# Side-chain replacements in a nanobody against a CBS domain-containing protein

The target is a CBS domain-containing protein from Bacillota, possibly a single domain of it.

Target sequence: MNIAFFLLPKKDVIHLNINSTMRQALERMKYHRYTSVPIIDDDGKYVGVLTEGDLLWKMKNSPELTFMNTQKIPLKDIERHSFNIPVNVDAQMEDLFSYATEQNFVSVVDDNGIFIGIVRRSEIIKYCLNLLNSSHYFPTPKMKDRNSERSLSLT

Starting nanobody, numbered sequentially along the chain: QVQLVESGGGLVQAGGSLRLSCAASGFTVSDNNNGWYRQAPGKEREFVAAILSGSGGAYYADSVKGRFTISRDNAKNTVYLQMNSLKPEDTAVYYCAVKIIIRGPNPTQQEYWGQGTQVTVSS

Backbone model:
Amino acid sequence: MNIAFFLLPKKDVIHLNINSTMRQALERMKYHRYTSVPIIDDDGKYVGVLTEGDLLWKMKNSPELTFMNTQKIPLKDIERHSFNIPVNVDAQMEDLFSYATEQNFVSVVDDNGIFIGIVRRSEIIKYCLNLLNSSHYFPTPKMKDRNSERSLSLT
Amino acid sequence: QVQLVESGGGLVQAGGSLRLSCAASGFTVSDNNNGWYRQAPGKEREFVAAILSGSGGAYYADSVKGRFTISRDNAKNTVYLQMNSLKPEDTAVYYCAVKIIIRGPNPTQQEYWGQGTQVTVSS
Repeated sequence: MNIAFFLLPKKDVIHLNINSTMRQALERMKYHRYTSVPIIDDDGKYVGVLTEGDLLWKMKNSPELTFMNTQKIPLKDIERHSFNIPVNVDAQMEDLFSYATEQNFVSVVDDNGIFIGIVRRSEIIKYCLNLLNSSHYFPTPKMKDRNSERSLSLT
Repeated sequence: QVQLVESGGGLVQAGGSLRLSCAASGFTVSDNNNGWYRQAPGKEREFVAAILSGSGGAYYADSVKGRFTISRDNAKNTVYLQMNSLKPEDTAVYYCAVKIIIRGPNPTQQEYWGQGTQVTVSS
């Protein structure tokens, strides 16, 4: 199943510009409640993700940094420790299953690397559950008498 | 309440064209992700095309790229599938679907389906 239908488009996704500040990142992440947020450049190309952990370690490793002066820190000066490799919009939902074990969302790009949105872990899990329900994974001896016509998808 | 009603299916010869319509009510098509799916007898339901909210673009299965075009008419609140150069393997029931985006600080999505419309392509 192609991922495009399941996409939360860029306009509905909180994201950061690489040229923003640490304060702007903190304010956006507070509102969104995600542990990580996509970063794009001025051309709309995907750069990576910023995590709460990246922000925490920046605070811990910077003795003069407080929550009162975070506007002085460019986002690009914050070391990022997570690799959130994006998928192309031509990917299948099945290609995202392993991502759901590691990440709250999968970033999606077009052929030019432009960020177009995300697929949330919850959508990947719901898709997987629908496949399990359609496949009749567990036919008991009595259930075997009815039908197998419910096949859907990944089975 | 959300409803999707497909129309425009029928019998057509190979190489012909059809236009499917999906009339939507209970939501705005331009604010949500809309898609077309199809199911042939004895086969699994497969993705055909999707059109994303706003300017998010349109996307197609490899088997229909260059032959099918998804579009919408916001004034009529309707999604279309223009099917050109039809082949016998395009024979299926075609379903319209929507992913309604529930906006907020932490957006979620809900999925709804139409009843389907039959397309039959004769050789």

All structures and binding effects here are computed estimates, untested by experiment.

1. The first candidate is N34R+A50K. The binder's Asn34 (CDR1) and Ala50 (CDR2) both graze target Phe5. The predicted call is much worse than the baseline, which is the starting design. No reliable pose emerges, perhaps because long, charged side chains fit poorly beside this hydrophobic ring.

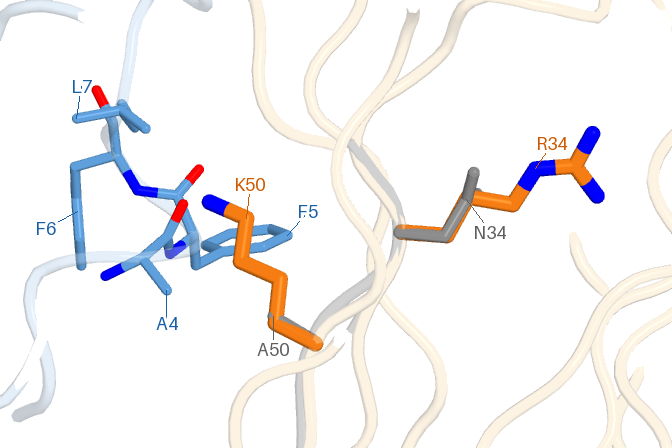
N34R+A50K overlaid on the baseline pose near target Ala4 and Phe5, with old side chains gray, new ones orange and target residues blue. Only one of the repeated predictions is pictured each time, with dashes for its possible hydrogen bonds; the discussion ignores those that don't recur across predictions.

2. In G54R+I101T, Gly54 lies near target Lys11, while Ile101 in CDR3 rests against target Leu8, Pro9 and Asp12. These replacements produce much weaker predicted binding. The pose is uncertain; arginine may repel the lysine, and threonine offers less hydrophobic surface.

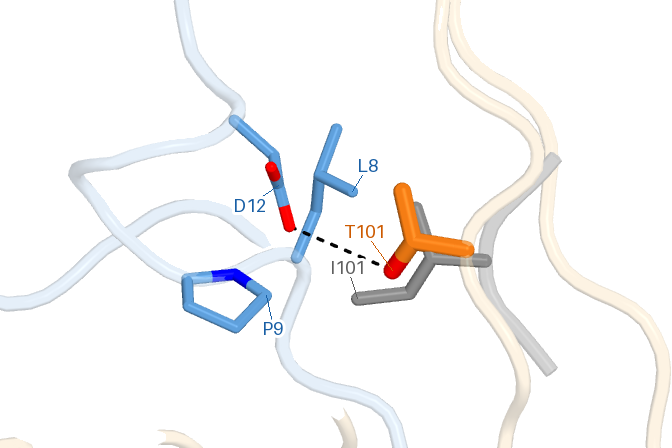
I101T beside target Leu8, Pro9 and Asp12.

3. L52Q+K99E+P107T alters Leu52, against target Leu7; Lys99, which covers target Phe5 and Phe6 and pairs with Glu123; and Pro107, against target Leu8. Predicted binding deteriorates sharply. The pose shifts, and Thr107 keeps proline's contacts, but Gln52 only brushes the target. Glu99 turns a salt bridge into a meeting of like charges, a likely cost.

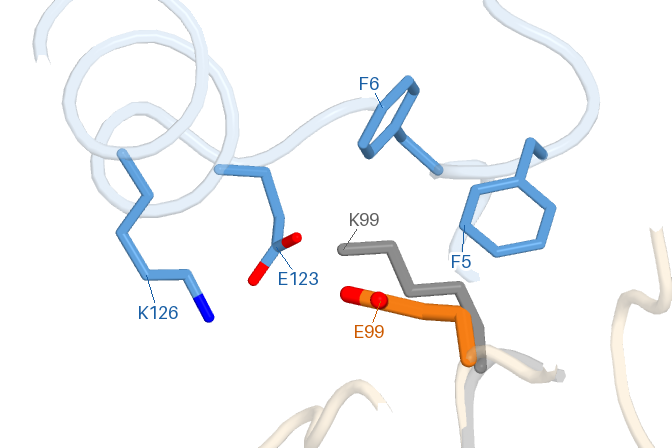
K99E near target Phe5, Phe6 and Glu123.

4. L52Y+K99Y+T108V replaces the same leucine and lysine, plus Thr108 at the edge of target Arg120. Carrying these, the binder is predicted to be greatly impaired. No dependable pose forms. Tyrosine cannot supply lysine's charge, and the added rings may crowd the interface.

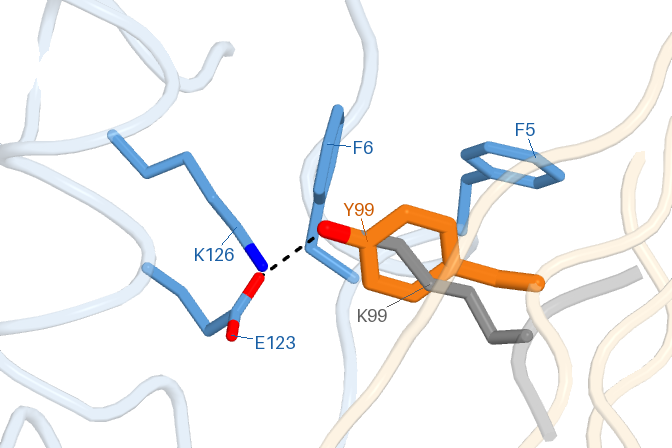
K99Y near target Phe5, Phe6 and Glu123.

5. I101M+P107L changes two CDR3 residues flanking target Leu8. Grafting it onto the baseline loosens the modeled grip. In a shifted pose, Met101 loses target Pro9 and Asp12, while Leu107 loses Leu8 but keeps the backbone hydrogen bond to target Arg120. Both replacements are hydrophobic, so shape probably matters here.

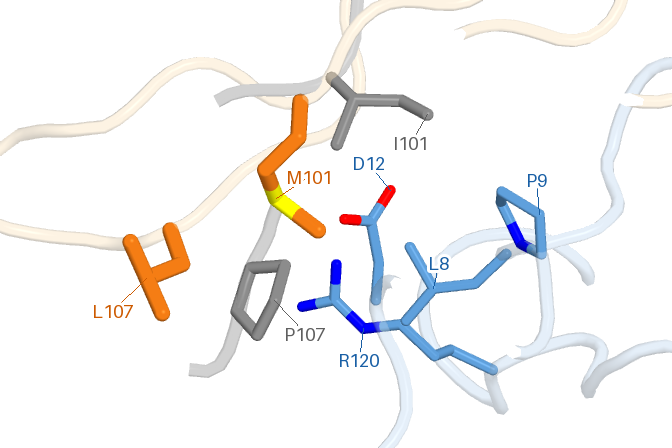
I101M+P107L among target Leu8, Pro9, Asp12 and Arg120.

6. G35K+P107L pairs that proline replacement with one at Gly35, which skims target Phe5. The predicted verdict is much worse. The binder finds no settled position, possibly because lysine needs room that glycine leaves for the target's ring.

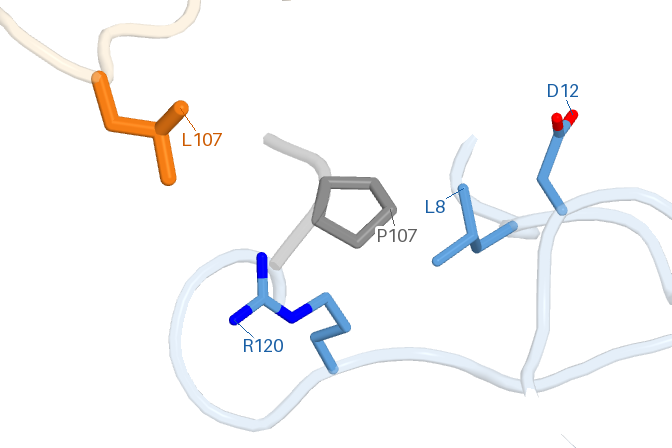
P107L overlaid on the baseline pose near target Leu8 and Arg120.

7. N33K+L52R+P107Q replaces Asn33, which hydrogen-bonds to the target backbone at Phe5 and Leu7, along with the residues against target Leu7 and Leu8. The result is far weaker predicted binding. No pose is trustworthy. Lysine is unlikely to reproduce the short amide's bonds, and the other replacements bring polar groups to hydrophobic partners.

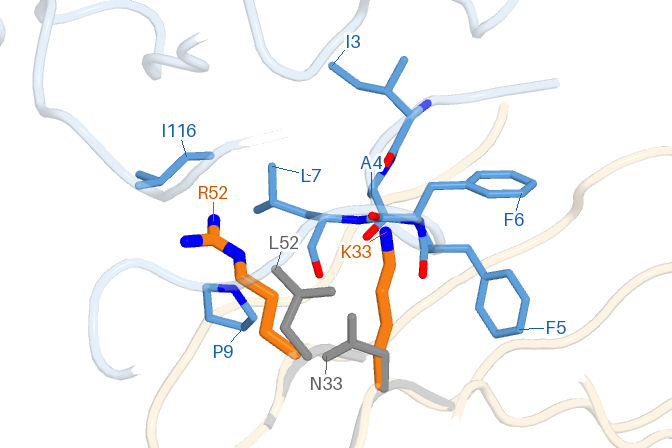
N33K+L52R overlaid on the baseline pose near target Phe5 and Leu7.

8. G35D+Y59L+K99M alters the glycine near target Phe5, the lysine paired with target Glu123, and CDR2's Tyr59, which meets target Ala4 and Val89. Modeled binding deteriorates. Leu59 keeps its partners, and Met99 retains both phenylalanines without the salt bridge. Asp35 presses on Phe5 as the binder's Tyr37 loses it, suggesting displacement.

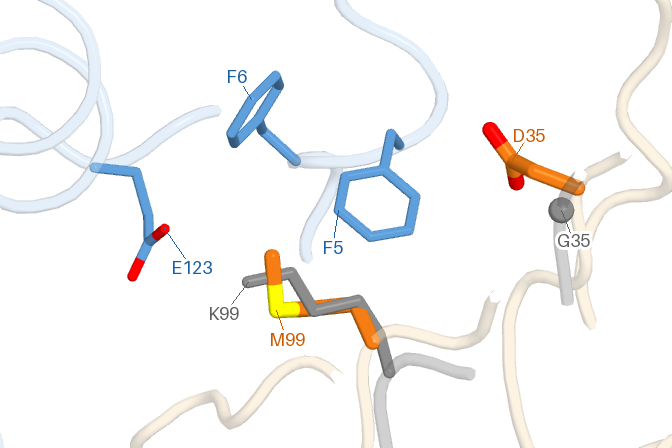
G35D+K99M near target Phe5, Phe6 and Glu123.

9. G35P+Y59H+P105S revisits Gly35 and Tyr59 and adds Pro105, lightly touching target Tyr31 and His32. This candidate is predicted to be impaired. Pro35 reaches target Phe5, His59 loses target Ala4, and Ser105 has no lasting contact. The pose moves, again suggesting that position 35 has little spare room.

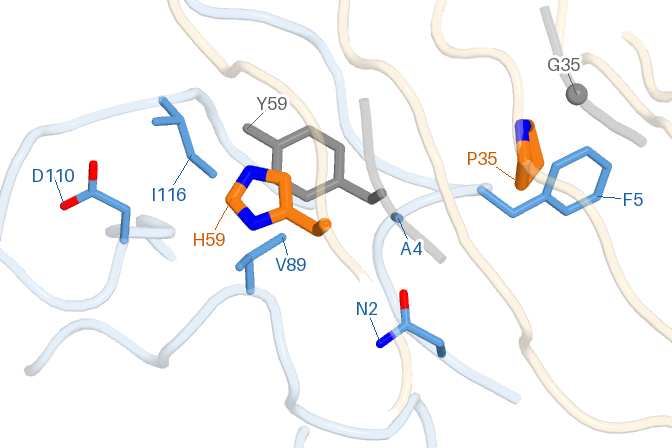
G35P+Y59H near target Ala4, Phe5 and Val89.

10. In S53G+E111T, Ser53 grazes target Pro9, Lys11 and Asp12, and Glu111 lies against target Phe5. Grafting the pair improves the predicted grip, making it the new baseline. Thr111 keeps Phe5, while the binder's Phe47, Leu52 and Gln109 gain target Met1, Ala4 and Leu8, respectively. Smaller side chains, or less charge beside the ring, may permit closer seating.

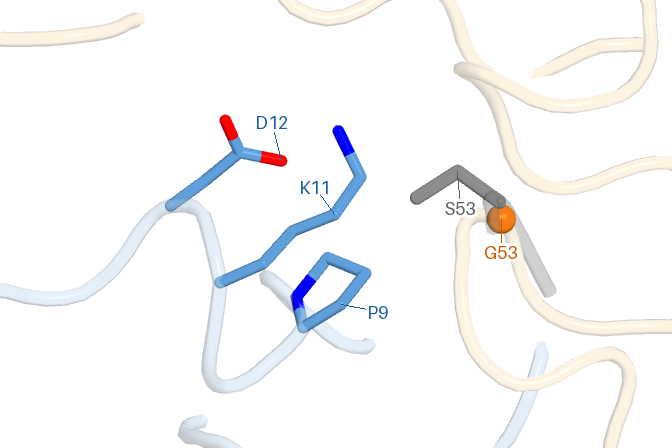
S53G beside target Pro9, Lys11 and Asp12.

11. L52I+V98I+T111I replaces Leu52, now against target Ala4 and Leu7, and two neighbors of target Phe5. The predicted call is worse. Ile52 trades Ala4 for Pro9 and Ile111 adds target Phe6, but the pose shifts and the binder's Phe47, Ala50 and Ile101 lose contacts. Local gains apparently come at the expense of overall fit.

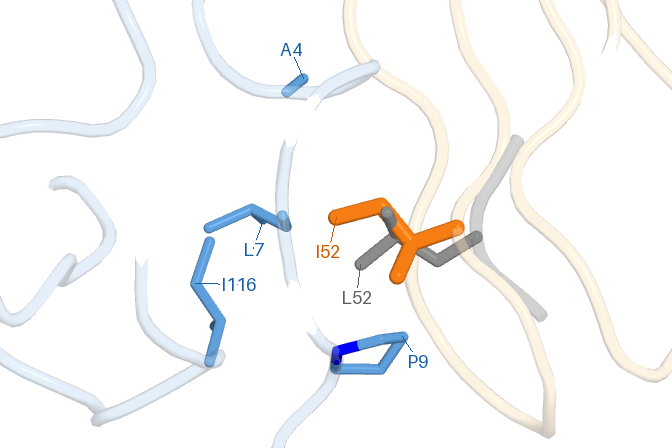
L52I near target Ala4, Leu7 and Pro9, with the old binder overlaid on the new pose.

12. D31Y+Y59R+I101L changes Asp31, near target Lys11, and the residues covering target Val89 and Pro9. It produces much weaker predicted binding. Tyr31 bonds to Lys11 through its backbone and Arg59 pairs with target Asp90, yet Leu101 loses Pro9 and the binder's Asn33 loses its bond to target Phe5. The shift may cost more than the new bonds repay.

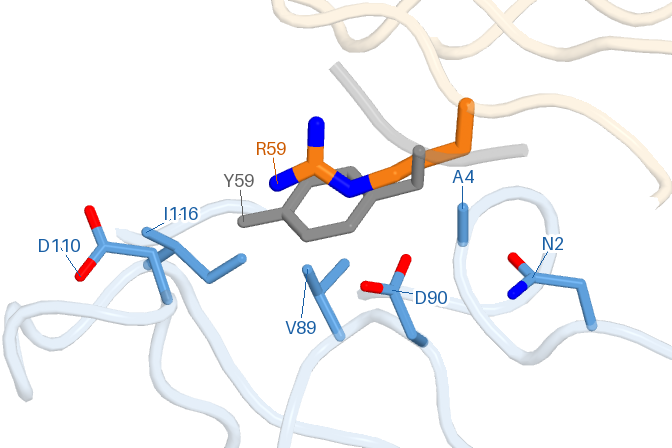
Y59R near target Ala4, Val89 and Asp90.

13. G35N+K99R+P105I alters the glycine and lysine beside target Phe5 and the proline near target His32. Predicted binding deteriorates greatly. Arg99 keeps the salt bridge and bonds to Phe5's backbone, but as Asn35 meets that residue, the binder's Asn33 and Ala50 lose it. Crowding at position 35 is plausible, though not isolated.

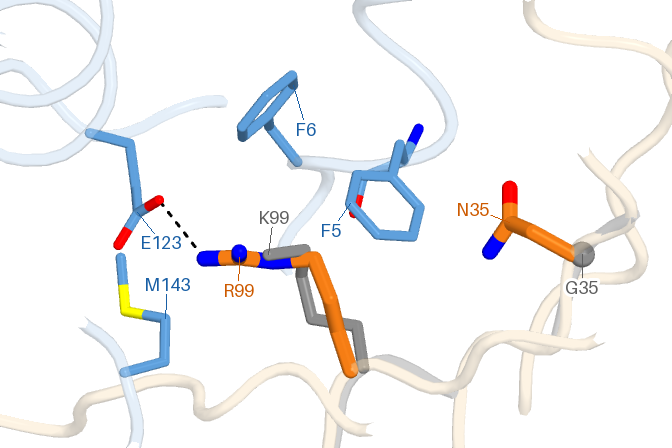
G35N+K99R near target Phe5 and Glu123, with the old binder overlaid on the new pose.

14. I101R+T108K replaces the isoleucine over target Leu8 and Pro9 and the threonine near target Arg120. With these, the binder is expected to be severely impaired. Arg101 bonds to the backbone of target Asp12 but abandons Leu8 and Pro9, probably a poor exchange. Lys108 remains peripheral in the shifted pose.

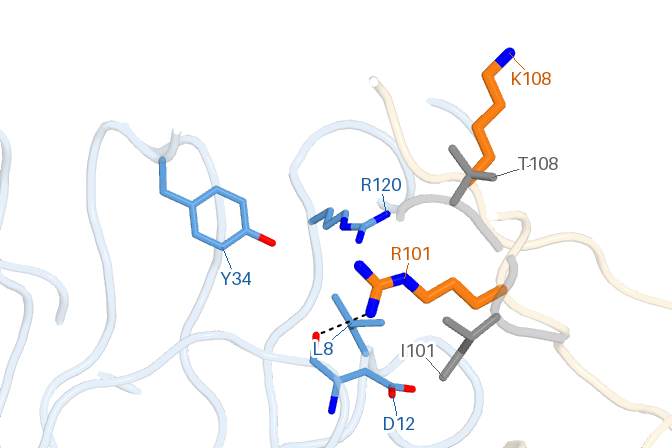
I101R+T108K near target Leu8, Asp12 and Arg120, with the old binder overlaid on the new pose.

15. G35K+R103L changes the glycine by target Phe5 and Arg103, which pairs with target Asp12 despite nearby Lys11. Grafting these greatly loosens the predicted grip. No credible pose remains; crowding and a forfeited salt bridge could both contribute.

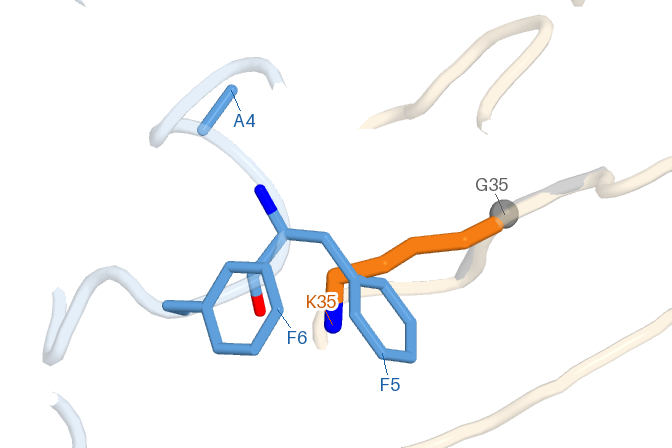
G35K overlaid on the baseline pose near target Ala4, Phe5 and Phe6.

16. In N34M+N106P+Q110E, Asn34 grazes target Phe5, Asn106 hydrogen-bonds to target Arg120, and Gln110 has no steady partner. The predicted call is better, and this becomes the baseline. Met34 and Glu110 add no direct contacts, while Pro106 lies against Arg120 and the binder's Asp31 gains a backbone bond to target Lys11. Proline may stiffen CDR3 usefully, though its share is unknown.

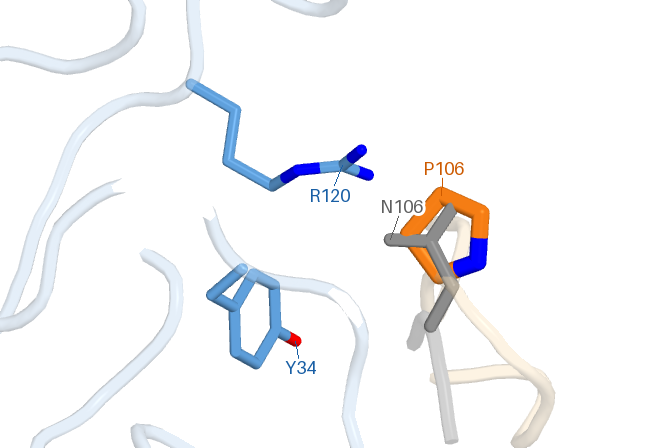
N106P near target Tyr34 and Arg120, with the old binder overlaid on the new pose.

17. G57A+P105R replaces two residues that lack steady target contacts in the baseline. It produces essentially unaltered predicted binding, so the baseline stays. Ala57 remains unengaged. Arg105 contacts target Tyr31 and His32 and bonds to the former's backbone, but repulsion from target Arg33 may offset this.

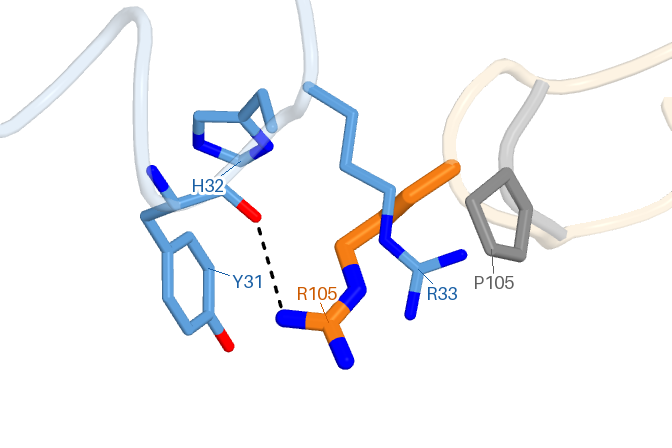
P105R beside target Tyr31, His32 and Arg33.

18. K99R+T108V alters the lysine spanning target Phe5, Phe6 and Glu123 and the threonine near target Arg120. Predicted binding improves, and both replacements are kept. Arg99 retains Phe5 and the salt bridge but loses Phe6 and approaches target Lys126. Val108 makes no lasting contact, while the binder's Pro107 gains target Leu8 as the pose shifts. These contacts do not clearly explain the gain, and both replacements appeared in poorer candidates, so context evidently matters.

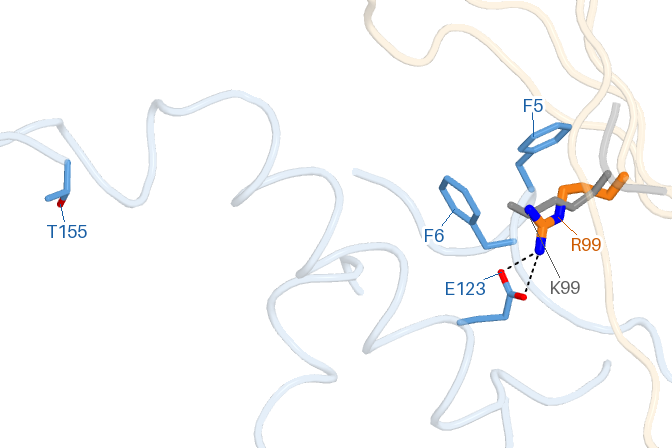
K99R near target Phe5, Phe6 and Glu123.

The best design carries N34M+S53G+K99R+N106P+T108V+Q110E+E111T. It has a confidently modeled interface and is predicted to bind far better than the starting nanobody.

Final sequence: QVQLVESGGGLVQAGGSLRLSCAASGFTVSDNNMGWYRQAPGKEREFVAAILGGSGGAYYADSVKGRFTISRDNAKNTVYLQMNSLKPEDTAVYYCAVRIIIRGPPPVQETYWGQGTQVTVSS

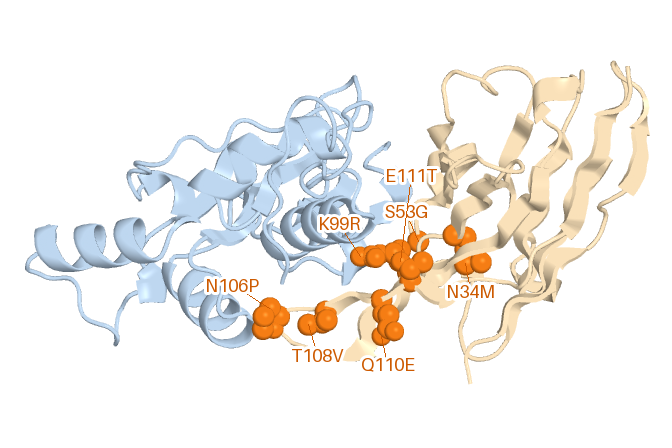
The final complex, with the target pale blue, the binder pale orange and side chains that differ from the start as orange spheres.

The predictions favor a binder fitted closely around the target's N-terminal segment. Target Phe5 is central, surrounded by the binder's Tyr37, Ala50, Ala97, Arg99 and Thr111, while Asn33's short amide bonds to the neighboring target backbone. Hydrophobic shape carries much of the rest: binder Phe47 meets target Met1, Leu52 meets Leu7, Tyr59 meets Ala4 and Val89, and Ile101 and Pro107 meet Leu8. A positive side chain at binder position 99 suits target Glu123, and prolines at 106 and 107 suit the surface around target Arg120.

Because replacements always came in groups, individual preferences remain inferences. The predictions favor keeping binder Gly35, avoiding long charged side chains around target Phe5, and being wary of even conservative changes at binder positions 52 and 101. They also disfavor new polar contacts that displace the existing hydrophobic fit.